Mutating an antibody Fv against a RelE/ParE family toxin

The target was a type II toxin-antitoxin system RelE/ParE family toxin from unclassified Candidatus Bathyarchaeota.

Target sequence: MNRKYRIEFTPRFRRRFKALSRDVQVRILRKVKLLQDDPYLGKPLRGEWRGIYSLRIGNFRVLYQLKDDCVFLLTVAHRKRIYQRQS

Starting Fv, numbered sequentially along each chain: VH: QVQLVESGGGVVRPGRSLRLSCAASGFTFSDYEMNWVRQAPGKGLEWVAYILDDGSRKYYRDSVKGRFTISRDDSKNTLYLQMNSLRTEDTAVYYCARDIFSFNISSGLLTYNDVWGLGTTVTVSS VL: DIVMTQSPLSLSVTPGEPASISCRSSQSVVNELGTTFLDWYLQKPGHSPQLLIYLLSNRYSGVPDRFSGSGSGTEYTLKISRVEAEDVGVYYCMQNINILRTFGQGTKLEIK

Modelled complex:
Amino acid sequence: MNRKYRIEFTPRFRRRFKALSRDVQVRILRKVKLLQDDPYLGKPLRGEWRGIYSLRIGNFRVLYQLKDDCVFLLTVAHRKRIYQRQS
Amino acid sequence: QVQLVESGGGVVRPGRSLRLSCAASGFTFSDYEMNWVRQAPGKGLEWVAYILDDGSRKYYRDSVKGRFTISRDDSKNTLYLQMNSLRTEDTAVYYCARDIFSFNISSGLLTYNDVWGLGTTVTVSS
Amino acid sequence: DIVMTQSPLSLSVTPGEPASISCRSSQSVVNELGTTFLDWYLQKPGHSPQLLIYLLSNRYSGVPDRFSGSGSGTEYTLKISRVEAEDVGVYYCMQNINILRTFGQGTKLEIK
């Protein structure tokens, strides 16, 4: 039996998402919706990013964390910037 | 009582500058995207400019690019439109409008202009 | 730019009768998720615009249910089931699918 997961948008994700083009925003929402049925769709990260997943949308990446029945969308950025130091 | 009040309009000659202000009250100004929309005498509505809530992106209609600058000062709850190199075709009533922007998994993007200011009149004539 | 074309440009309606205003877009204003970015505004004489309908068919808070929006393809319609004296003004459609928003030229509604 597949279960439905809840999607939570963090403040950082919302801020970064608003700055994207409408085309990219639509593509992200469509793919993030799939996480409700399969939260392991993204690639699990290693090292200092352990416990975080990366979902690919073209040249963009959404980082997320799974906790209980909830998928927390942590941030979104272009693939060249997504793993840069965050202060 | 969500309210938007524009000011700074006036009569100027072509080539001059004006700065419009839009004072916001009754809501958390820093949470909202904002627009400027204008209406020439006896004509319809025409979108002019748009700014994100954090000011990181600004957008303009082609006819005002390079001449107009939209900006915001969240500490003063105020939206601005700096209008340089004014032309007679810029003659209009200028409205500021609050933009609702949200999103969710079900409905996708949700955006519309729910609150409009009273308008301020700009007349460019020689 | 996406051109929005309204018809009629004016209409005169007997109180209590229905009214219908059409808006046509030069290209689709529907995104990949099926959302139609088409809004309707009313500007009453001497006033600033006010939102009536957003995203094709959603009535804004406080808007009477005699107002309804619908459409398909590039053709959209605002209907008023029973026109009242307070409905006088100019109605505008607006598309907002992309950042560059554009309005129709307006439809003036008058009471006979």

All structures and outcomes here were computed, and none was checked by experiment.

The first variant paired heavy F101L with heavy G108K, and it came out far behind the starting design in the prediction. Both positions lay in CDR-H3, where Phe101 had rested against target Lys18 and Gly108 had grazed target Leu29. The variant could not be placed reliably on the toxin, so its new contacts were unknown. Either the loss of an aromatic ring or the arrival of a long, charged side chain could have been responsible. The starting design remained the current lead.

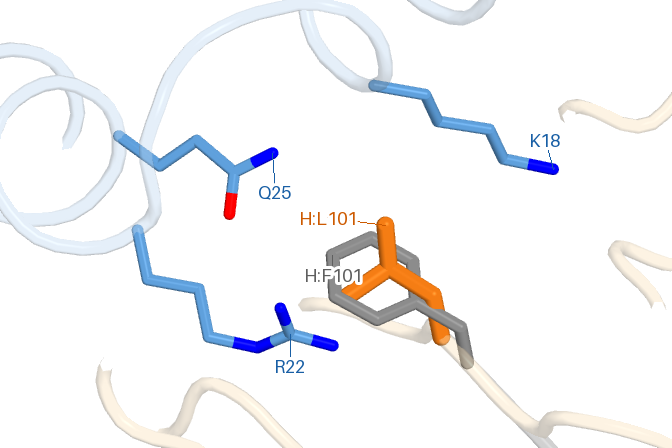
Heavy F101L, with the old side chain in gray, the new one in orange, and target Lys18, Arg22 and Gln25 in blue. Throughout, dashed lines are the polar contacts of just the one model drawn; the description keeps to bonds found in a majority of the models.

Heavy L52F, in CDR-H2, was predicted to weaken binding sharply. Leucine had sat against target Ala19, whereas the phenylalanine variant had no dependable binding geometry. Since both side chains are hydrophobic, size or shape was the likelier problem: a rigid ring may not have fitted so close to the target helix.

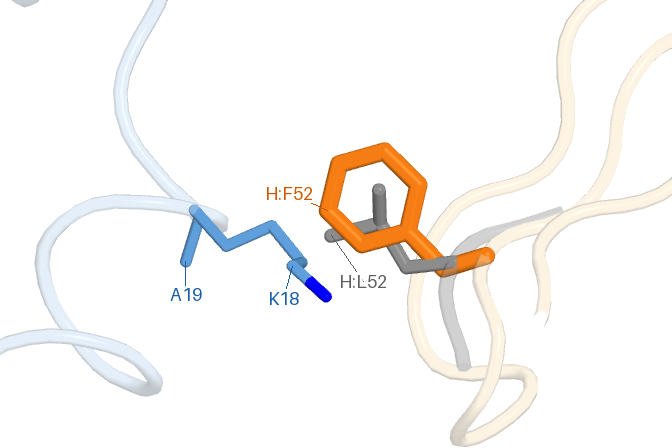
Heavy L52F beside target Lys18 and Ala19.

With light N31L and light F37E together in CDR-L1, the modelled interface deteriorated severely. Light Asn31 had contacted target Val26, and light Phe37 had just reached target Arg22. Leucine beside a valine and glutamate beside an arginine look complementary on paper, yet no convincing complex emerged, and the effects of the two mutations could not be separated.

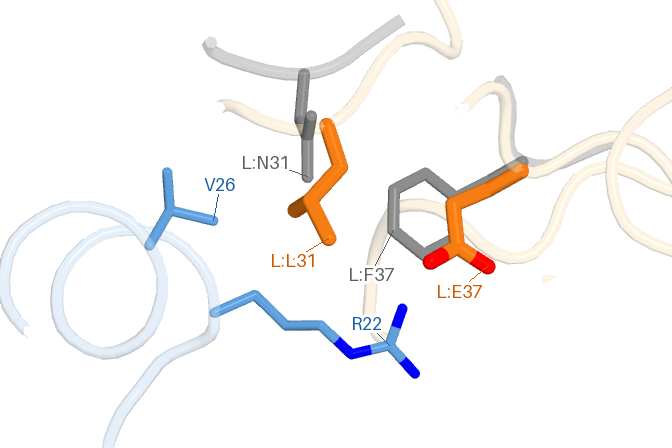
Light N31L and F37E, laid onto the earlier design's pose, with target Arg22 and Val26.

Heavy I105D fell far behind the current lead in the prediction. This CDR-H3 isoleucine had nestled against target Ile7 and Phe9, on a strand, and Lys33, on a helix. The variant's placement was too uncertain to read contacts from. Aspartate probably suited this largely nonpolar patch poorly, because stripping water from a charged group is costly even with a lysine nearby.

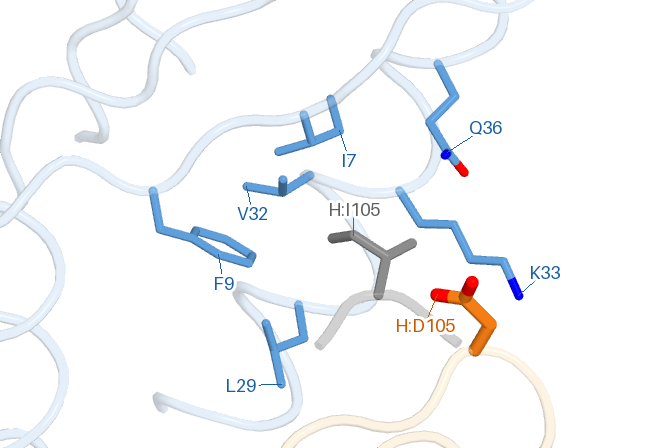
Heavy I105D, laid onto the earlier design's pose, among target Ile7, Phe9, Val32 and Lys33.

Combining heavy F101I with heavy N104D was predicted to weaken binding greatly. In the current lead, heavy Phe101 lay against target Lys18, while heavy Asn104 skimmed target Phe9 and Leu29. The variant gave no trustworthy pose. A branched side chain may have been a poor substitute for the flat ring, or the new charge may have been unwelcome beside hydrophobic residues.

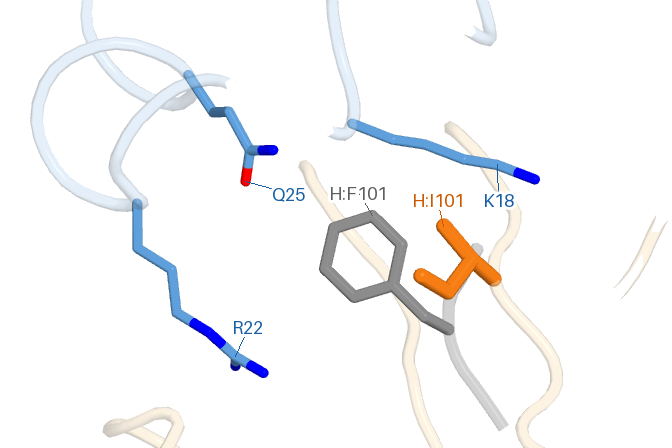
Heavy F101I near target Lys18, Arg22 and Gln25.

In CDR-L3, light I97Y and light N98E made the modelled interface deteriorate markedly. Both original residues had made only glancing contact with target Arg22, yet the variant could not be positioned with confidence. Such faint contacts did not explain so large a loss.

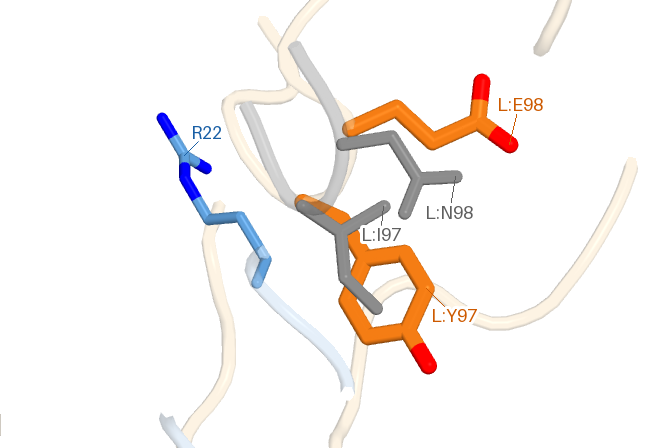
Light I97Y and N98E, laid onto the earlier design's pose, with target Arg22.

Heavy S102E with light I99Q came out ahead in the prediction. Heavy position 102, in CDR-H3, made no consistent target contact as either serine or glutamate. In CDR-L3, Ile99 had also lacked a steady partner, but Gln99 settled against target Arg22, perhaps because a polar amide suited that charged neighbour. Meanwhile, the salt bridge from light Glu32 to target Arg30 and a hydrogen bond from light Asn96 to target Arg22 disappeared. The contacts thus gave no clear account of the gain, and neither mutation could take sole credit. Both were carried forward in the new current lead.

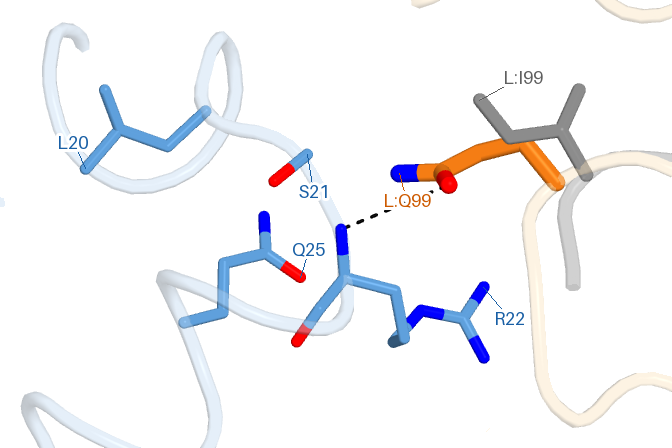
Light I99Q with target Leu20, Ser21, Arg22 and Gln25.

Heavy I105D was then combined with light F37Y, and predicted binding weakened drastically. Heavy Ile105 had been in contact with target Ile7, Phe9, Val32 and Lys33, and light Phe37 had brushed target Arg22. No reliable complex was obtained. The aspartate had already been very damaging alone, so this variant said little about the tyrosine.

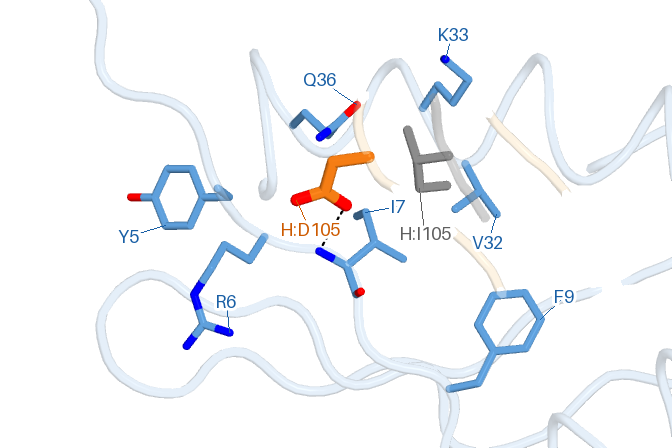
Heavy I105D surrounded by target Ile7, Phe9, Val32, Lys33 and Gln36.

Light N96S and light I97V left the modelled interface about level with the current lead. Ser96 kept the backbone hydrogen bond to target Arg22, an interaction that needs no particular side chain, and Val97 stayed as marginal as Ile97 had been. Light Glu32 regained its salt bridge with target Arg30, while light Gln99 lost contact with target Arg22. These shifts may have offset each other, and the mutations were not kept.

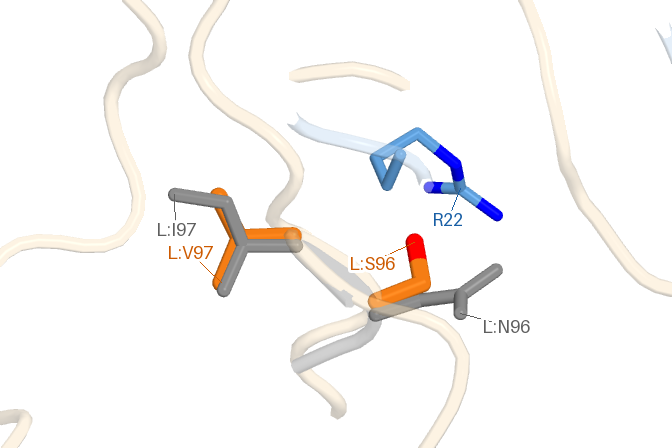
Light N96S and I97V next to target Arg22.

On its own, light F37I was predicted to weaken binding. Phenylalanine and isoleucine each made only fleeting contact with target Arg22, so the contacts did not explain the difference. The ring may have helped support the neighbouring loops, a role that would not show among contacts with the toxin.

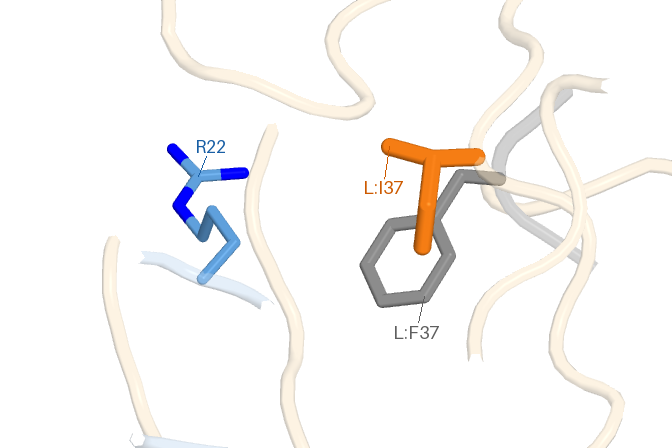
Light F37I next to target Arg22.

With light N31D, the modelled interface improved. Aspartate lay against target Val26 just as asparagine had, and the adjacent light Glu32 recovered its salt bridge with target Arg30. The mutation added negative charge with almost no change in shape, which plausibly suited a CDR-L1 loop facing an arginine-rich helix. This variant became the current lead, adding light N31D to heavy S102E and light I99Q.

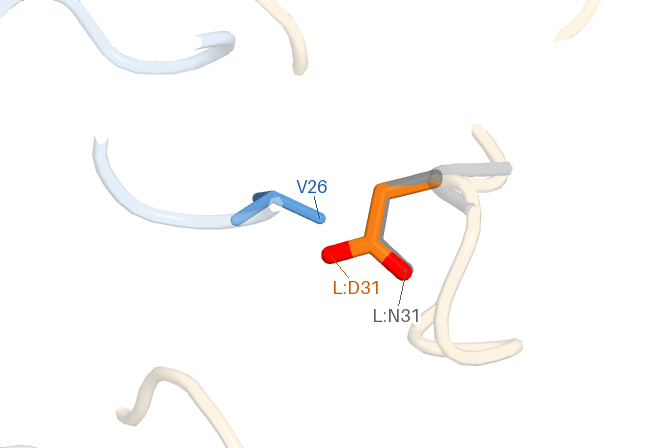
Light N31D beside target Val26.

Heavy G108V finished far behind in the prediction. Glycine had lightly touched target Leu29, but valine found no steady partner, and the neighbouring heavy Leu109 lost its contact with target Arg22. Glycine allows backbone angles that other residues resist, so CDR-H3 may have needed it to hold its shape. That reading also fitted the earlier variant containing heavy G108K.

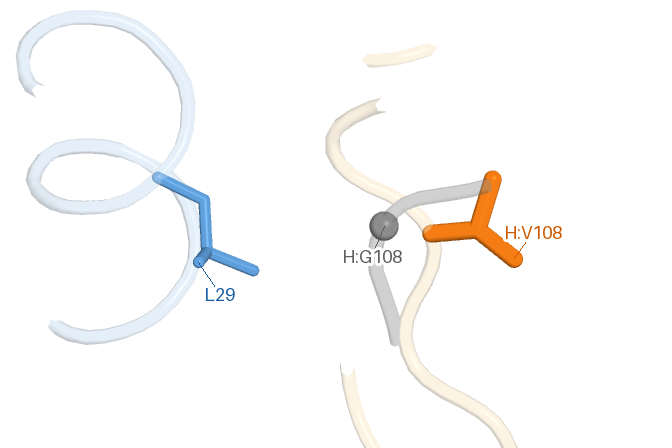
Heavy G108V near target Leu29.

Enlarging a CDR-H3 ring through heavy F103W made no appreciable difference to predicted binding. Phenylalanine had lain among target Phe9, Phe13, Arg14, Phe17 and Leu29. Tryptophan occupied much the same site, giving up Phe13 and reaching Lys18. Heavy Leu109 gained target Val26, but heavy Phe101 lost target Phe17, and heavy Ile105 lost target Ile7 and Phe9. The site seemed to accept the larger ring at some cost to nearby packing, and the current lead kept phenylalanine.

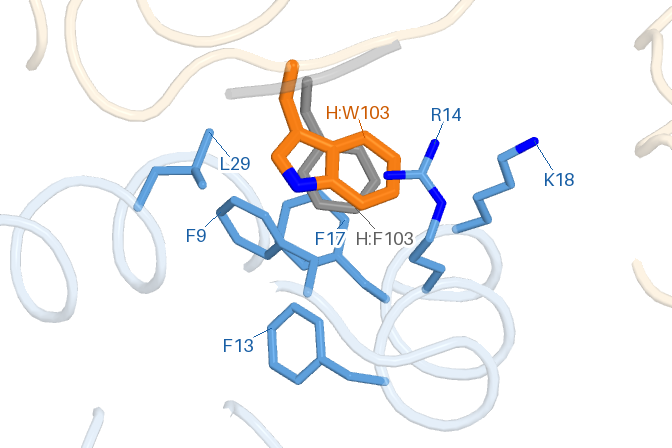
Heavy F103W among target Phe9, Phe13, Arg14, Phe17, Lys18 and Leu29.

When heavy E33Q and heavy F101D were made together, the modelled interface deteriorated steeply. In CDR-H1, the salt bridge from Glu33 to target Lys18 became a hydrogen bond from Gln33. Heavy Asp101 formed its own salt bridge with that lysine, in place of the packing of Phe101 against target Phe17 and Lys18. New contacts appeared from heavy Asp54, Ser107 and Leu109 to target Arg15, Arg22 and Lys18, respectively. However, heavy Phe103 lost target Leu29, and heavy Leu109 lost target Phe17 and Arg22. The relocated salt bridge apparently did not make up for the lost hydrophobic packing, although neither mutation was tested alone.

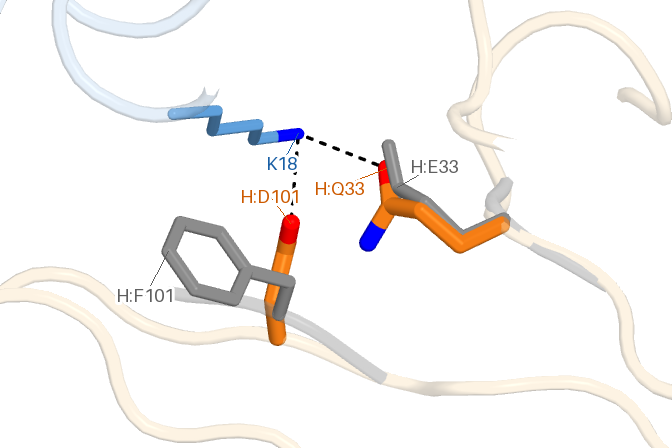
Heavy F101D and E33Q around target Lys18, with the old binder laid onto the new pose.

Heavy L52G came out roughly even with the current lead in the prediction. Leucine had touched target Lys18 and Ala19, whereas glycine made no lasting contact, and heavy Glu33 lost its salt bridge with target Lys18. In exchange, heavy Arg57 reached target Leu20, heavy Leu109 reached target Val26, and light Leu33 reached target Leu29. Set beside heavy L52F, this suggested that the position tolerated empty space much better than extra bulk. Leucine was retained.

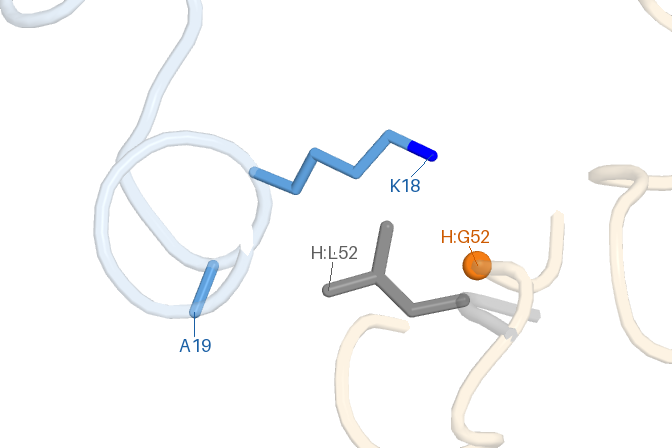
Heavy L52G beside target Lys18 and Ala19.

Light L33Y, in CDR-L1, was predicted to strengthen binding greatly. Tyrosine preserved the contacts that leucine had made with target Val26 and Arg30, extended them to Leu29, and formed a hydrogen bond to the backbone of Leu29. A ring tipped with a hydroxyl probably suited this helix because it could cover nonpolar surface while anchoring to the main chain. Elsewhere, heavy Leu109 shifted from target Arg22 and Leu29 to Val26. Light Asn96 regained a hydrogen bond to target Arg22, and light Phe37 lost its packing against that arginine. The variant became the current lead.

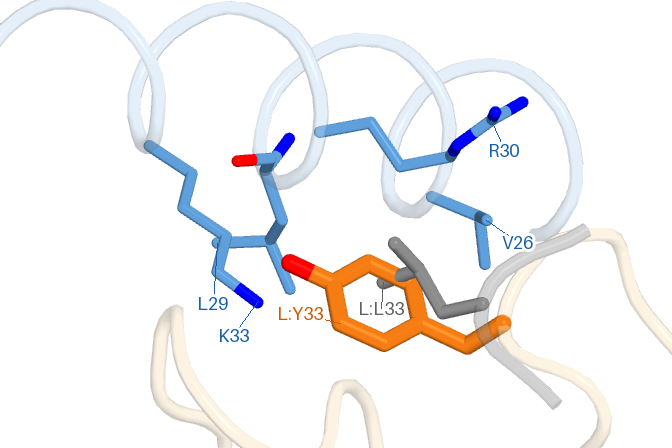
Light L33Y with target Val26, Leu29, Arg30 and Lys33.

At the same position, light Y33P dropped far behind in the prediction. Proline retained only the contact with target Val26, giving up the packing against Leu29 and Arg30 and the backbone hydrogen bond. Heavy Leu109 also lost target Val26, and light Asn96 lost a hydrogen bond to target Arg22. Gains from heavy Phe101 to target Gln25 and from light Phe37 to target Arg22 did not compensate. Proline presumably lacked the reach and may also have bent the loop, so tyrosine stayed.

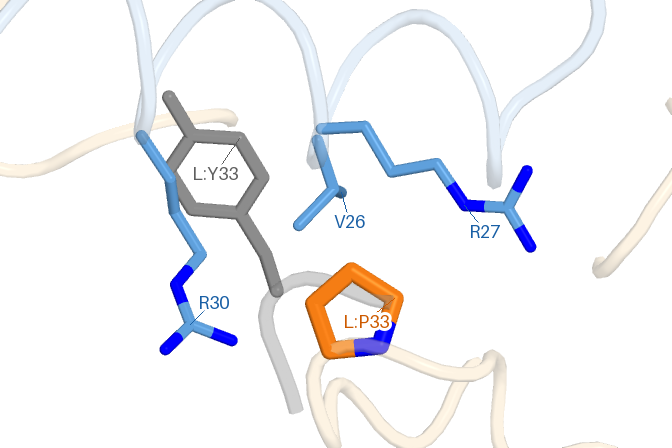
Light Y33P with target Val26, Arg27 and Arg30, the old binder laid onto the new pose.

Heavy I105P left predicted binding essentially unchanged. Isoleucine had contacted target Ile7, Lys33 and Gln36, while proline fitted against Ile7, Phe9, Val32 and Lys33. Heavy Leu109 regained target Leu29, and light Tyr33 gained a hydrogen bond to the backbone of target Arg30. Compared with heavy I105D, this suggested that nonpolar character mattered more here than exact shape. The added contacts brought no clear advantage, and the mutation was not adopted.

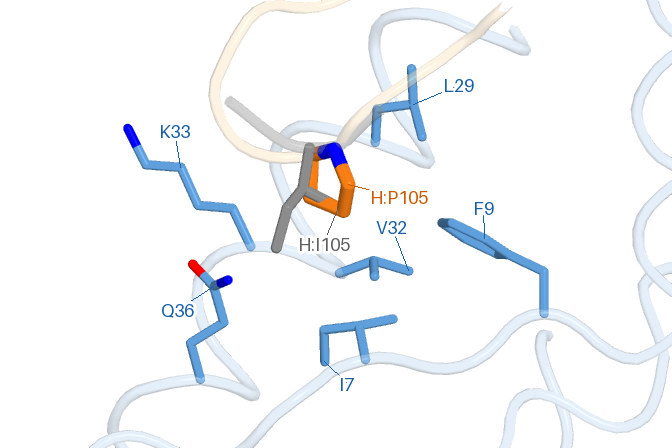
Heavy I105P among target Ile7, Phe9, Val32, Lys33 and Gln36.

The best design overall carried heavy S102E with light N31D, L33Y and I99Q. It came out far ahead of the starting design in the prediction, and its interface was modelled with confidence.

Final Fv: VH: QVQLVESGGGVVRPGRSLRLSCAASGFTFSDYEMNWVRQAPGKGLEWVAYILDDGSRKYYRDSVKGRFTISRDDSKNTLYLQMNSLRTEDTAVYYCARDIFEFNISSGLLTYNDVWGLGTTVTVSS VL: DIVMTQSPLSLSVTPGEPASISCRSSQSVVDEYGTTFLDWYLQKPGHSPQLLIYLLSNRYSGVPDRFSGSGSGTEYTLKISRVEAEDVGVYYCMQNINQLRTFGQGTKLEIK

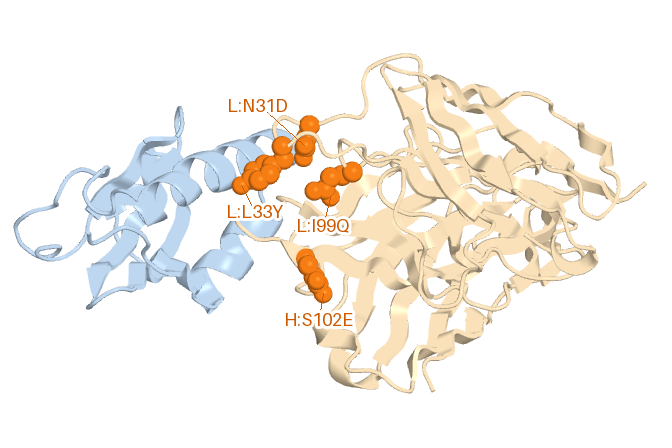
The whole final complex, with the target in pale blue, the binder in pale orange and the side chains that differ from the start as orange spheres.

Against this toxin, the predictions favored a CDR-H3 that laid nonpolar side chains across the strand and helices. Heavy position 103 suited an aromatic ring, phenylalanine or tryptophan, against target Phe9, Arg14, Phe17 and Leu29. Heavy position 105 accepted isoleucine or proline beside target Ile7 and Lys33, and heavy Leu109 covered target Phe17, Gln25 and Val26. Target Lys18 was held by salt bridges from heavy Glu33 and Asp53 and flanked by heavy Phe101. Every variant that replaced this phenylalanine fared badly, though each carried a second mutation. Hydrogen bonds from heavy Arg57 to the backbone of target Ala19 and from light Asn96 to target Arg22 added polar anchors.

On the light chain, the predictions most clearly favored tyrosine at position 33, lying along target Val26, Leu29 and Arg30 and bonding to the helix backbone. They also favored an acidic stretch just before it, with Asp31 at target Val26 and Glu32 paired with target Arg30. Heavy Glu102 and light Gln99 were supported only as a pair. The changes to avoid were aspartate at heavy 105, a bulky ring at heavy 52, replacement of the glycine at heavy 108, proline at light 33, and isoleucine in place of light Phe37.